Designing a minibinder against ElaA

The target is the ElaA protein from Schleiferiaceae.

Target sequence: MLMIKEVYRFSELSAAKLYEILRIRNEIFVVEQQSVYNDTDGHDLKALHYTYWQEGELIAYSRILPRYTVYPLASIGRVCVRKPHRGQGFGRTLFSESLEILESTFGKQPIKIQAQLYLKTFYESFGFRSITDAYDDCGILHVDMVKD

Starting binder sequence: SIKKMVKKLGITKKELKKLIKEVRKEVKKQKEKAPIYDVDEEEAVKVTLKAVLKLMLKKKKKKKKKK

In silico complex, binder last:
Amino acid sequence: MLMIKEVYRFSELSAAKLYEILRIRNEIFVVEQQSVYNDTDGHDLKALHYTYWQEGELIAYSRILPRYTVYPLASIGRVCVRKPHRGQGFGRTLFSESLEILESTFGKQPIKIQAQLYLKTFYESFGFRSITDAYDDCGILHVDMVKD
Amino acid sequence: SIKKMVKKLGITKKELKKLIKEVRKEVKKQKEKAPIYDVDEEEAVKVTLKAVLKLMLKKKKKKKKKK
């Protein structure tokens, strides 16, 4: 089935598309992960919103941030694939393409992420390296990583 | 390496098997909650085990300095 990939600035999002973005993030990061936090953290207005659509359904998403938003460095976060579509390589493709979009839009620069520890080797395959030891964040081990 | 850290910590084979079992359980739990999983389970277990052993070595080293 055809996959439609779209990048949006916040001002380019219709209300319906913004709703779907917030819905996938809430379903995965708050409900599925059972993690209480304010997902709409004020940075969405400056972000690029990268989306995969299949049959009109939002199935994968990432948030691409310029410098001086969450970190002094540019970053990619909220990287997710809707549960029925996981295990098919979409996560790898989404993240690889997010790196390309960040570079083409904001220029080549160092990128920082907060990574769940079990995904460390996944991010290392893109050239990220750990800059901290493992630490607990909301009951899950994490590591901060940078790609130069 | 894992082997070097195990030796430094004085962990027996039995203790290491138990630790690996607990690490695997945690990795499976995290995979169930993962927003993406393009990661091999065995690689995730290795990475997690290395991190746990490293934290244990830091704890042992810190205890030695405090005394």
């Amino acid at each position: 089935m055809l996959m439609i990939k779209e990048v949006y600035r916040f001002s380019e999002l219709s209300a319906a598309k913004l709703y779907e973005i917030l819905r996938i993030r809430n379903e995965i990061f708050v409900v599925e992960q059972q993690s209480v936090y304010n997902d709409t953290d004020g940075h969405d207005l400056k972000a690029l919103h990268y989306t995969y659509w299949q049959e009109g359904e939002l199935i994968a998403y990432s948030r691409i941030l310029p410098r001086y938003t969450v970190y002094p460095l540019a970053s990619i976060g909220r990287v997710c694939v809707r549960k029925p579509h996981r295990g098919q390589g979409f996560g790898r493709t989404l993240f690889s393409e997010s790196l390309e979009i960040l570079e083409s839009t904001f220029g080549k620069q160092p990128i920082k992420i907060q990574a769940q520890l079990y995904l460390k080797t996944f991010y290392e395959s893109f050239g990220f390296r750990s800059i901290t030891d493992a630490y607990d964040d909301c009951g899950i081990l994490h590591v901060d990583m940078v790609k130069d | 390496s894992i082997k070097k850290m195990v030796k430094k910590l004085g962990i027996t084979k039995k203790e290491l098997k138990k630790l690996i079992k607990e690490v695997r359980k945690e990795v499976k739990k995290q995979k169930e909650k993962a927003p993406i999983y393009d990661v091999d389970e065995e690689e995730a277990v290795k990475v997690t085990l290395k991190a746990v052993l490293k934290l244990m070595l830091k704890k042992k080293k810190k205890k030695k300095k405090k005394k």

Every structure and every effect on binding described here is predicted by computation, not measured.

1. What happens when the binder's third helix takes the replacement Lys54 to Asn? Predicted binding is about the same, so the starting sequence remains the working design. Lys54 forms a salt bridge with the target's Asp133, and the shorter, neutral Asn hydrogen-bonds to that same residue. Keeping a polar link may be enough here.

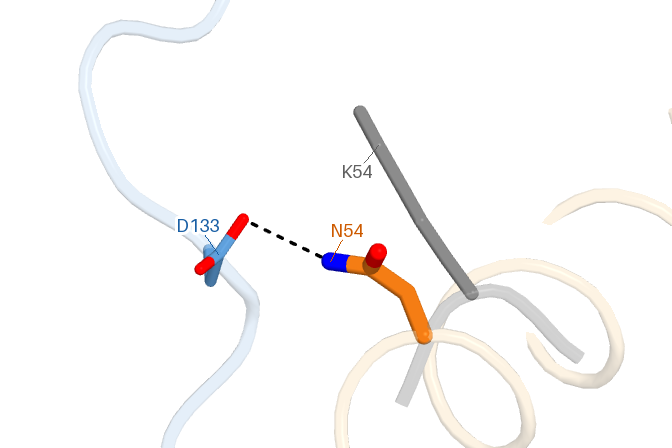
Lys54 to Asn beside the target's Asp133, with the old side chain gray, the new one orange and target residues blue, as in all the close-ups. Here and below, any dashes link polar atoms that lie close in one sampled model; the text counts only contacts that most of the models share.

2. How does the binder fare with Asp38 to Phe in its loop and Leu55 to Phe in its third helix? The prediction hardly moves, and neither replacement is kept. Asp38 has no stable contact with the target, whereas Phe38 rests against the target's Tyr118. Phe55, meanwhile, loses the faint contact Leu makes with the target's Ala134. The new aromatic pairing brings no net gain in this combination.

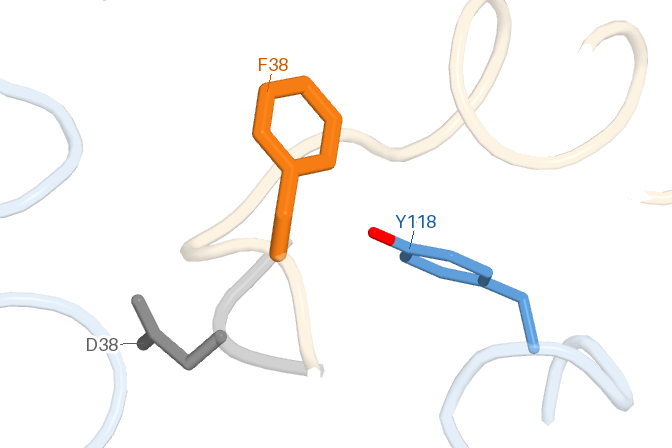
Asp38 to Phe near the target's Tyr118, with the old binder laid onto the new pose.

3. What does Lys33 to Met do at the end of the binder's second helix? It comes out level in the prediction and is not adopted. Met still lies against the target's Gln33, but the backbone hydrogen bond to that residue is gone. The binder's Ala34 trades its contacts with the target's Arg86 and Tyr118 for one with Gln33, while the binder's Pro35 shifts from the target's Cys80 toward Arg86. These exchanges appear to cancel.

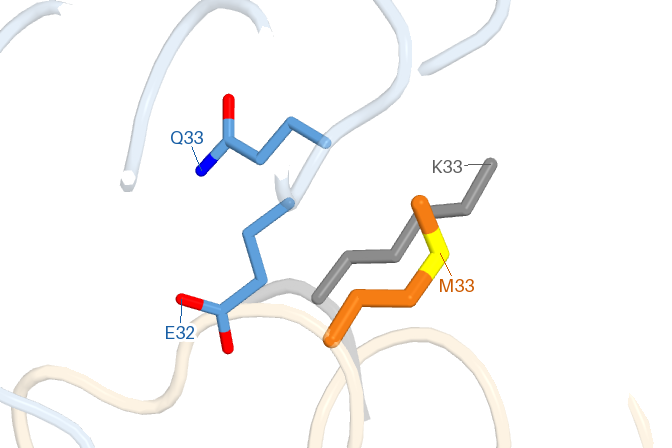
Lys33 to Met, with the target's Glu32 and Gln33.

4. What follows from Gln30 to Ile, Val39 to Met, Glu43 to Gln and Lys58 to Ile together? This variant is predicted to bind far more weakly and is dropped. In the working design, Gln30 sits against the target's Tyr118 and Ile140, and Lys58 forms a salt bridge with its Asp133. Val39 in the loop grazes the target's Tyr118, Leu119, Thr121 and Phe122, and Glu43 grazes Thr121. Ile58 cannot supply the salt bridge, but the variant has no reliable placement on the target, and no single replacement can be blamed.

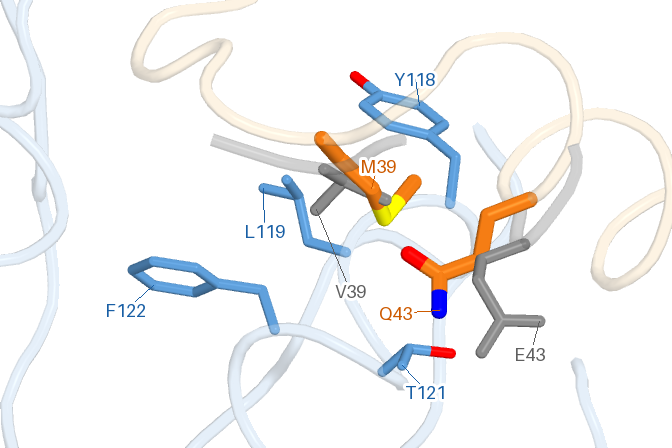
Val39 to Met and Glu43 to Gln, with the target's Tyr118, Leu119, Thr121 and Phe122.

5. How does Leu55 to Ile affect the binder? Predicted binding is essentially unchanged, and Leu stays. Leu55 only brushes the target's Ala134, and Ile, which branches closer to the backbone, makes no lasting contact. There seems to be little to lose in this exchange.

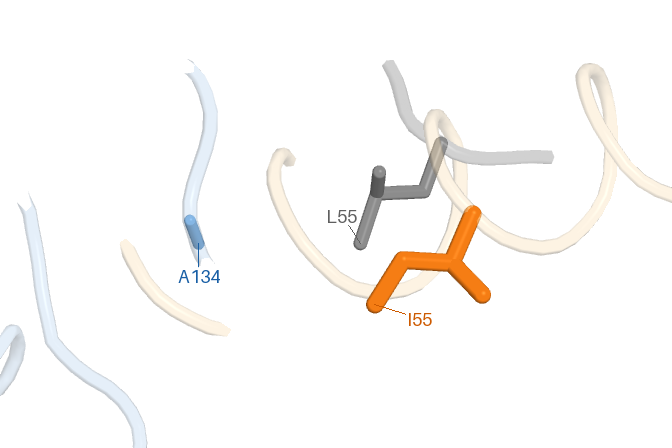
Leu55 to Ile near the target's Ala134.

6. What is the effect of combining Glu32 to Lys, Lys33 to Glu, Tyr37 to Phe and Glu43 to Asn? The set is predicted to impair binding and is not kept. Beforehand, the binder's Lys33 lies against the target's Gln33 and bonds to it through the backbone. The other contacts are light: the binder's Glu32 with the target's Glu32 and Arg86, Tyr37 with the target's Tyr118, and Glu43 with its Thr121. Reversing charges near Arg86 could matter, but the new arrangement is too uncertain to show a cause.

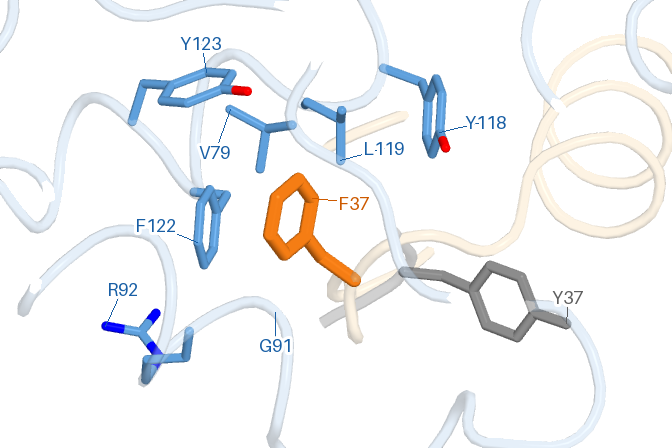
Tyr37 to Phe, with target residues including Arg92, Tyr118, Leu119 and Phe122.

7. What comes of Ala34 to Gly, at the start of the binder's loop? The variant comes out far ahead in the prediction and becomes the working design. Ala34 touches the target's Tyr118 and makes a backbone hydrogen bond to its Arg86, whereas Gly only skims both. New hydrogen bonds appear nearby, from the binder's backbone at Gln30 to Tyr118 and at Glu32 to Arg86, and from its Lys33 to the backbone of the target's Glu32. The binder's Lys31 draws away from Tyr118, and its Pro35 loses backbone bonds to the target's Val81 and Arg86. Glycine allows backbone angles that alanine resists, so it probably lets the loop settle differently.

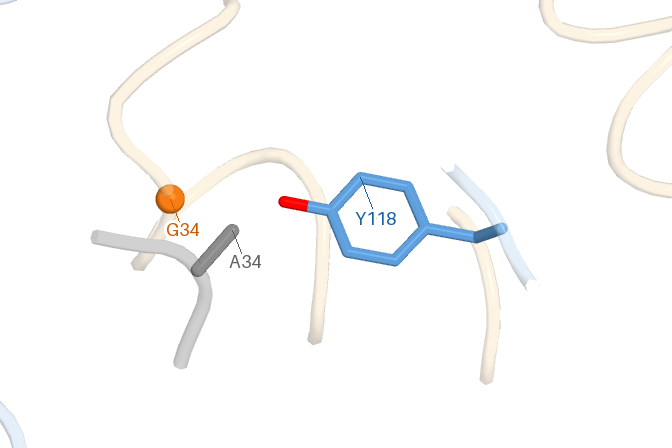
Ala34 to Gly beside the target's Tyr118.

8. How does the loop respond to Asp38 to Glu? Binding is predicted to be much weaker, so Asp stays. In the working design, Asp38 now forms a salt bridge with the target's Arg92. Glu, longer by one carbon, lies against the target's Gly91 and Phe122 instead. The binder also loses the hydrogen bonds from its Glu32 and Lys33 to the target's Arg86 and Glu32, though others form nearby. The extra length seems to suit this arrangement of the loop poorly.

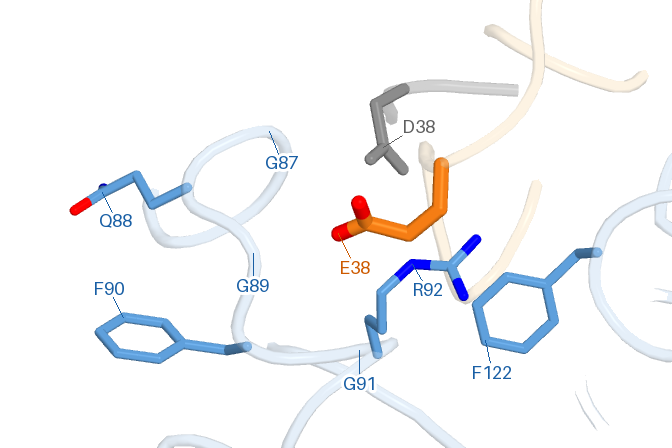
Asp38 to Glu, with target residues including Gly91, Arg92 and Phe122.

9. What about pairing Lys33 to Glu with Ile36 to Leu? The pair falls far behind in the prediction and is set aside. The binder's Lys33 contacts the target's Glu32, Gln33 and Arg86, all of which Glu merely grazes. In the loop, Leu36 keeps Ile's contacts with the target's Leu119 and Phe122, exchanges Gly91 and Arg92 for Val79 and Cys80, and adds a backbone hydrogen bond to Tyr118. The binder's Asp38 loses its salt bridge to Arg92, which may be part of the cost.

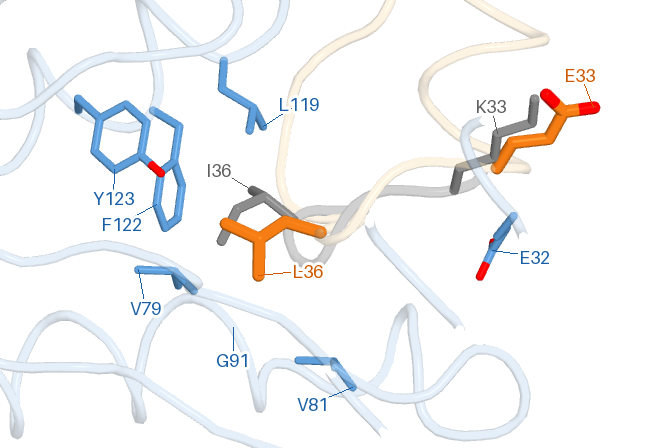
Ile36 to Leu and Lys33 to Glu, with target residues including Glu32, Val79, Leu119 and Phe122.

10. What does Ile36 to Leu do by itself? It is predicted to impair binding severely, and Ile stays. Leu fits against the target's Val79, Gly91, Leu119 and Phe122 and bonds to Tyr118 through its backbone. However, the binder's Gln30 loses its own bond to Tyr118, and its Lys33 loses its bond to the target's Glu32 and its contact with Gln33. Leu suits this hydrophobic patch chemically, but its shape may disturb the neighbouring helix end.

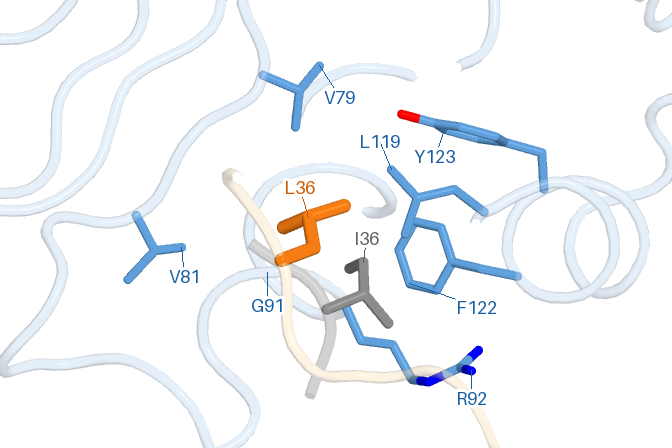
Ile36 to Leu, with target residues including Val79, Gly91, Leu119 and Phe122.

11. How does Lys31 to Leu, in the binder's second helix, turn out? The prediction puts it far behind, and it is not retained. Leu lies against the target's Tyr118, which Lys hardly reaches, and the binder's Pro35 gains contact with the target's Phe29 and a backbone bond to Val81. Yet the binder's Gln30 and Lys33 lose the same contacts as in the previous variant. Those losses may outweigh the added hydrophobic contact.

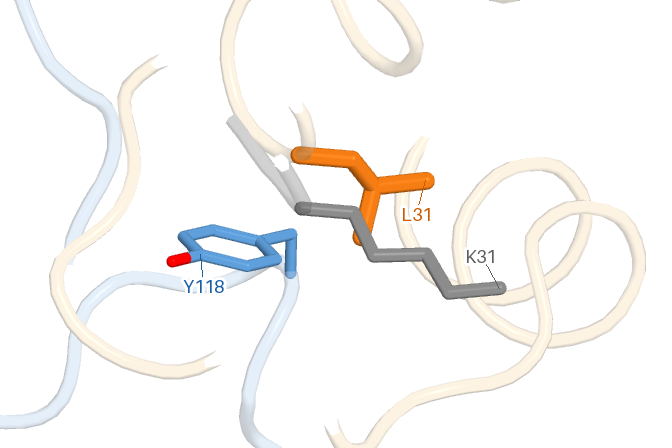
Lys31 to Leu beside the target's Tyr118.

12. What happens with Gln30 to His and Lys33 to Ile? Together they are predicted to weaken binding greatly, and both are discarded. In the working design, Gln30 rests on the target's Tyr118 and bonds to it through the backbone, while Lys33 engages the target's Glu32, Gln33 and Arg86. A ring and a branched side chain may fit less easily than these flexible ones, but the modelled placement is too doubtful to tell.

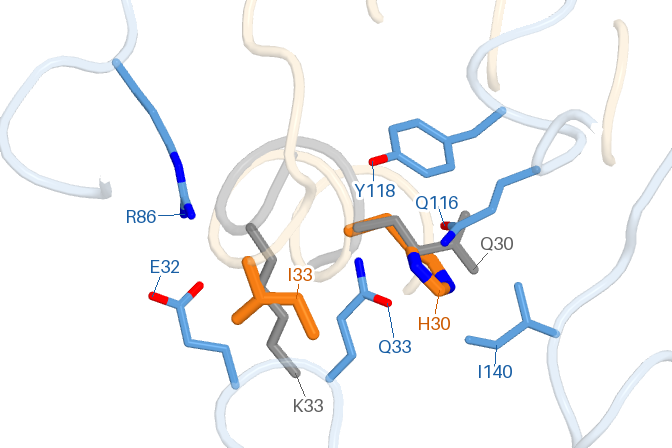
Lys33 to Ile and Gln30 to His, with target residues including Glu32, Gln33, Arg86 and Tyr118.

13. What results from making Lys31 to Leu, Lys33 to Glu, Ile36 to Leu and Asp38 to Glu all at once? This variant is predicted to bind more tightly, and it becomes the working design. Leu31 sits against the target's Tyr118, while Glu33 keeps only a contact with the target's Glu32. Leu36 nestles among the target's Val79, Cys80, Val81, Leu119 and Phe122, with a backbone bond to Tyr118. Glu38 gives up the salt bridge but hydrogen-bonds to the backbone of the target's Gly91 and Arg92. The binder's backbone bonds shift too, lost at Gln30 and Glu32 but gained from Gly34 and Pro35 to the target's Arg86 and Val81. The replacements at 31, 36 and 38 each fare badly alone, so the set probably supports a loop arrangement that depends on several changes together.

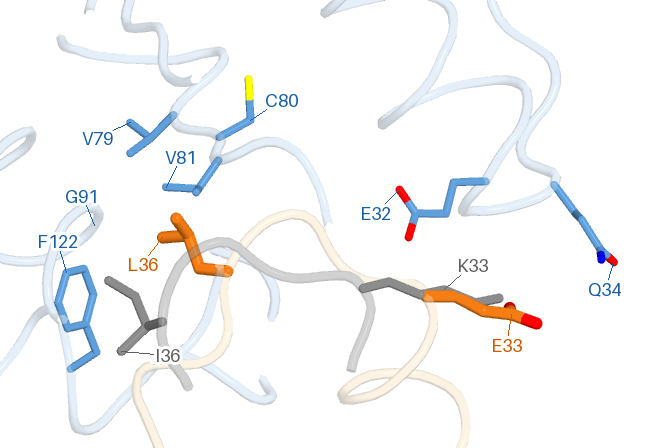
Ile36 to Leu and Lys33 to Glu, with target residues including Glu32, Val79, Cys80, Val81 and Phe122.

14. How does the binder's third helix take Ala44 to Val and Ala51 to Pro? Predicted binding suffers badly, and both alanines stay. Val44 meets the target's Tyr118 more fully than Ala does, and Pro51 adds the target's Ala134 to an existing contact with Leu117. The binder's Glu33 leaves the target's Glu32, but the contacts hardly explain so large a drop. Proline cannot donate a helical backbone hydrogen bond and Val is a poor helix former, so strain in the helix is plausible.

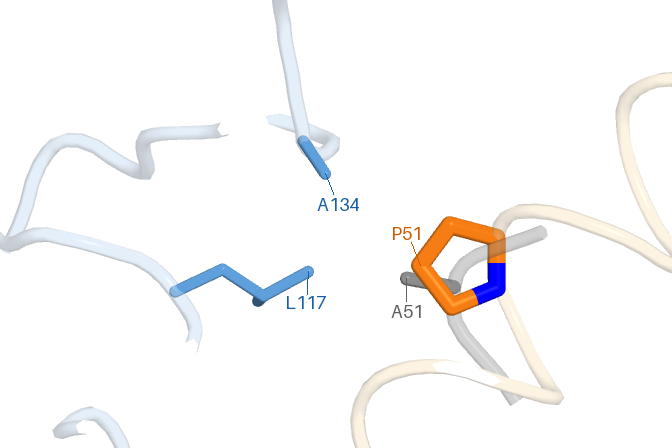
Ala51 to Pro, with the target's Leu117 and Ala134.

15. What do Leu31 to Met and Glu32 to Lys do in the binder's second helix? They come out far behind in the prediction and are not carried forward. Met, like Leu, rests against the target's Tyr118, while the binder's Glu33 loses contact with the target's Glu32. The binder's residue 32 lightly touches the target's Lys83 and Arg86 in both designs, so a positive charge there may be repelled. That fits variant 6, though neither variant isolates Lys32.

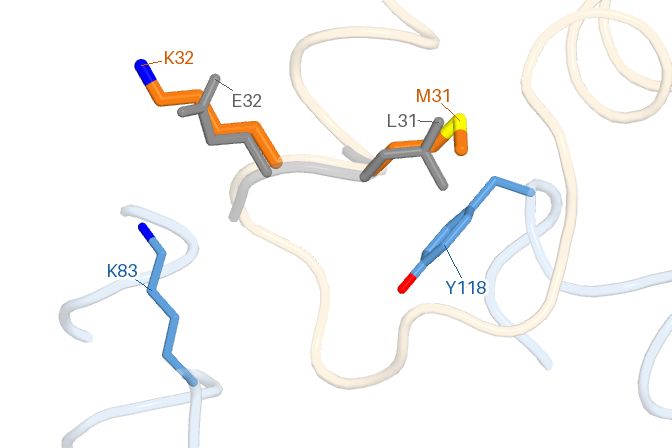
Glu32 to Lys and Leu31 to Met, with the target's Lys83 and Tyr118.

16. What is the result of Tyr37 to Asn in the loop with Leu55 to Met in the third helix? The pair is predicted to improve binding and enters the working design. Asn37, like Tyr, only brushes the target's Arg86 and Gly87. Met55 reaches the target's Leu141, whereas Leu just grazes Ala134. The binder's Glu32 regains its backbone bond to Arg86, while its Glu38 and Ala51 ease away from the target's Arg92 and Leu117, respectively. Met's long, flexible side chain may find a hydrophobic contact that Phe and Ile missed earlier, although Asn37 could also contribute.

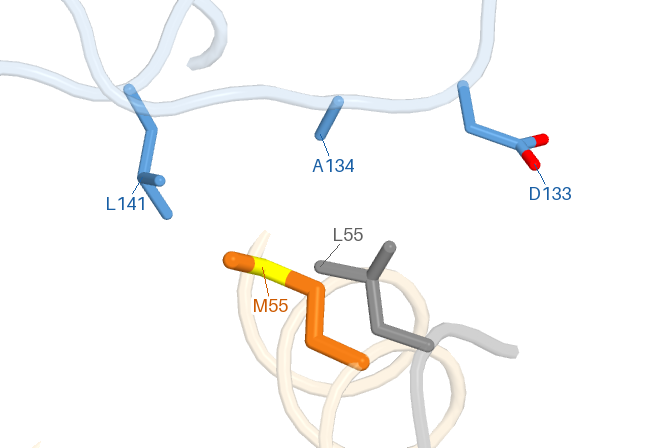
Leu55 to Met, with the target's Asp133, Ala134 and Leu141.

Variant 16 is the best design overall, coming out far ahead of the start in the prediction, with a confidently modelled interface. It carries Leu31, Glu33, Gly34, Leu36, Asn37, Glu38 and Met55.

Final binder sequence: SIKKMVKKLGITKKELKKLIKEVRKEVKKQLEEGPLNEVDEEEAVKVTLKAVLKMMLKKKKKKKKKK

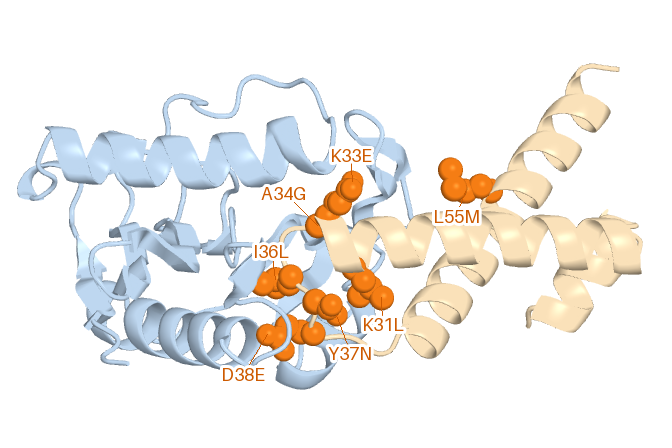
The whole final complex, with the target pale blue, the binder pale orange and the side chains that differ from the start as orange spheres.

What, then, does this target want from a binder? The predictions favor a closely fitted loop, with Gly34 bonding through its backbone to the target's Arg86, and Pro35 lying against the target's Phe29, Cys80, Gln116 and Tyr118 while bonding to Val81. Hydrophobic Leu36 and Val39 cover the patch around the target's Leu119 and Phe122, and Glu38 bonds to the target's backbone at Gly91 and Arg92. From the second helix, Gln30 and Leu31 rest on Tyr118, and Lys29 hydrogen-bonds to the target's Gln34. The third helix offers hydrophobic Val47 to the target's Leu117 and Lys120, Met55 to Leu141, and positive Lys54 and Lys58 to Asp133, with Asn tolerated at 54 in the starting design.

The predictions argue against introducing Leu31, Leu36 or Glu38 singly, since they are favored only as a group with Glu33. Less certainly, because these replacements come with others, they discourage Lys at binder position 32, proline within the third helix, and replacing Gln30 with Ile or His.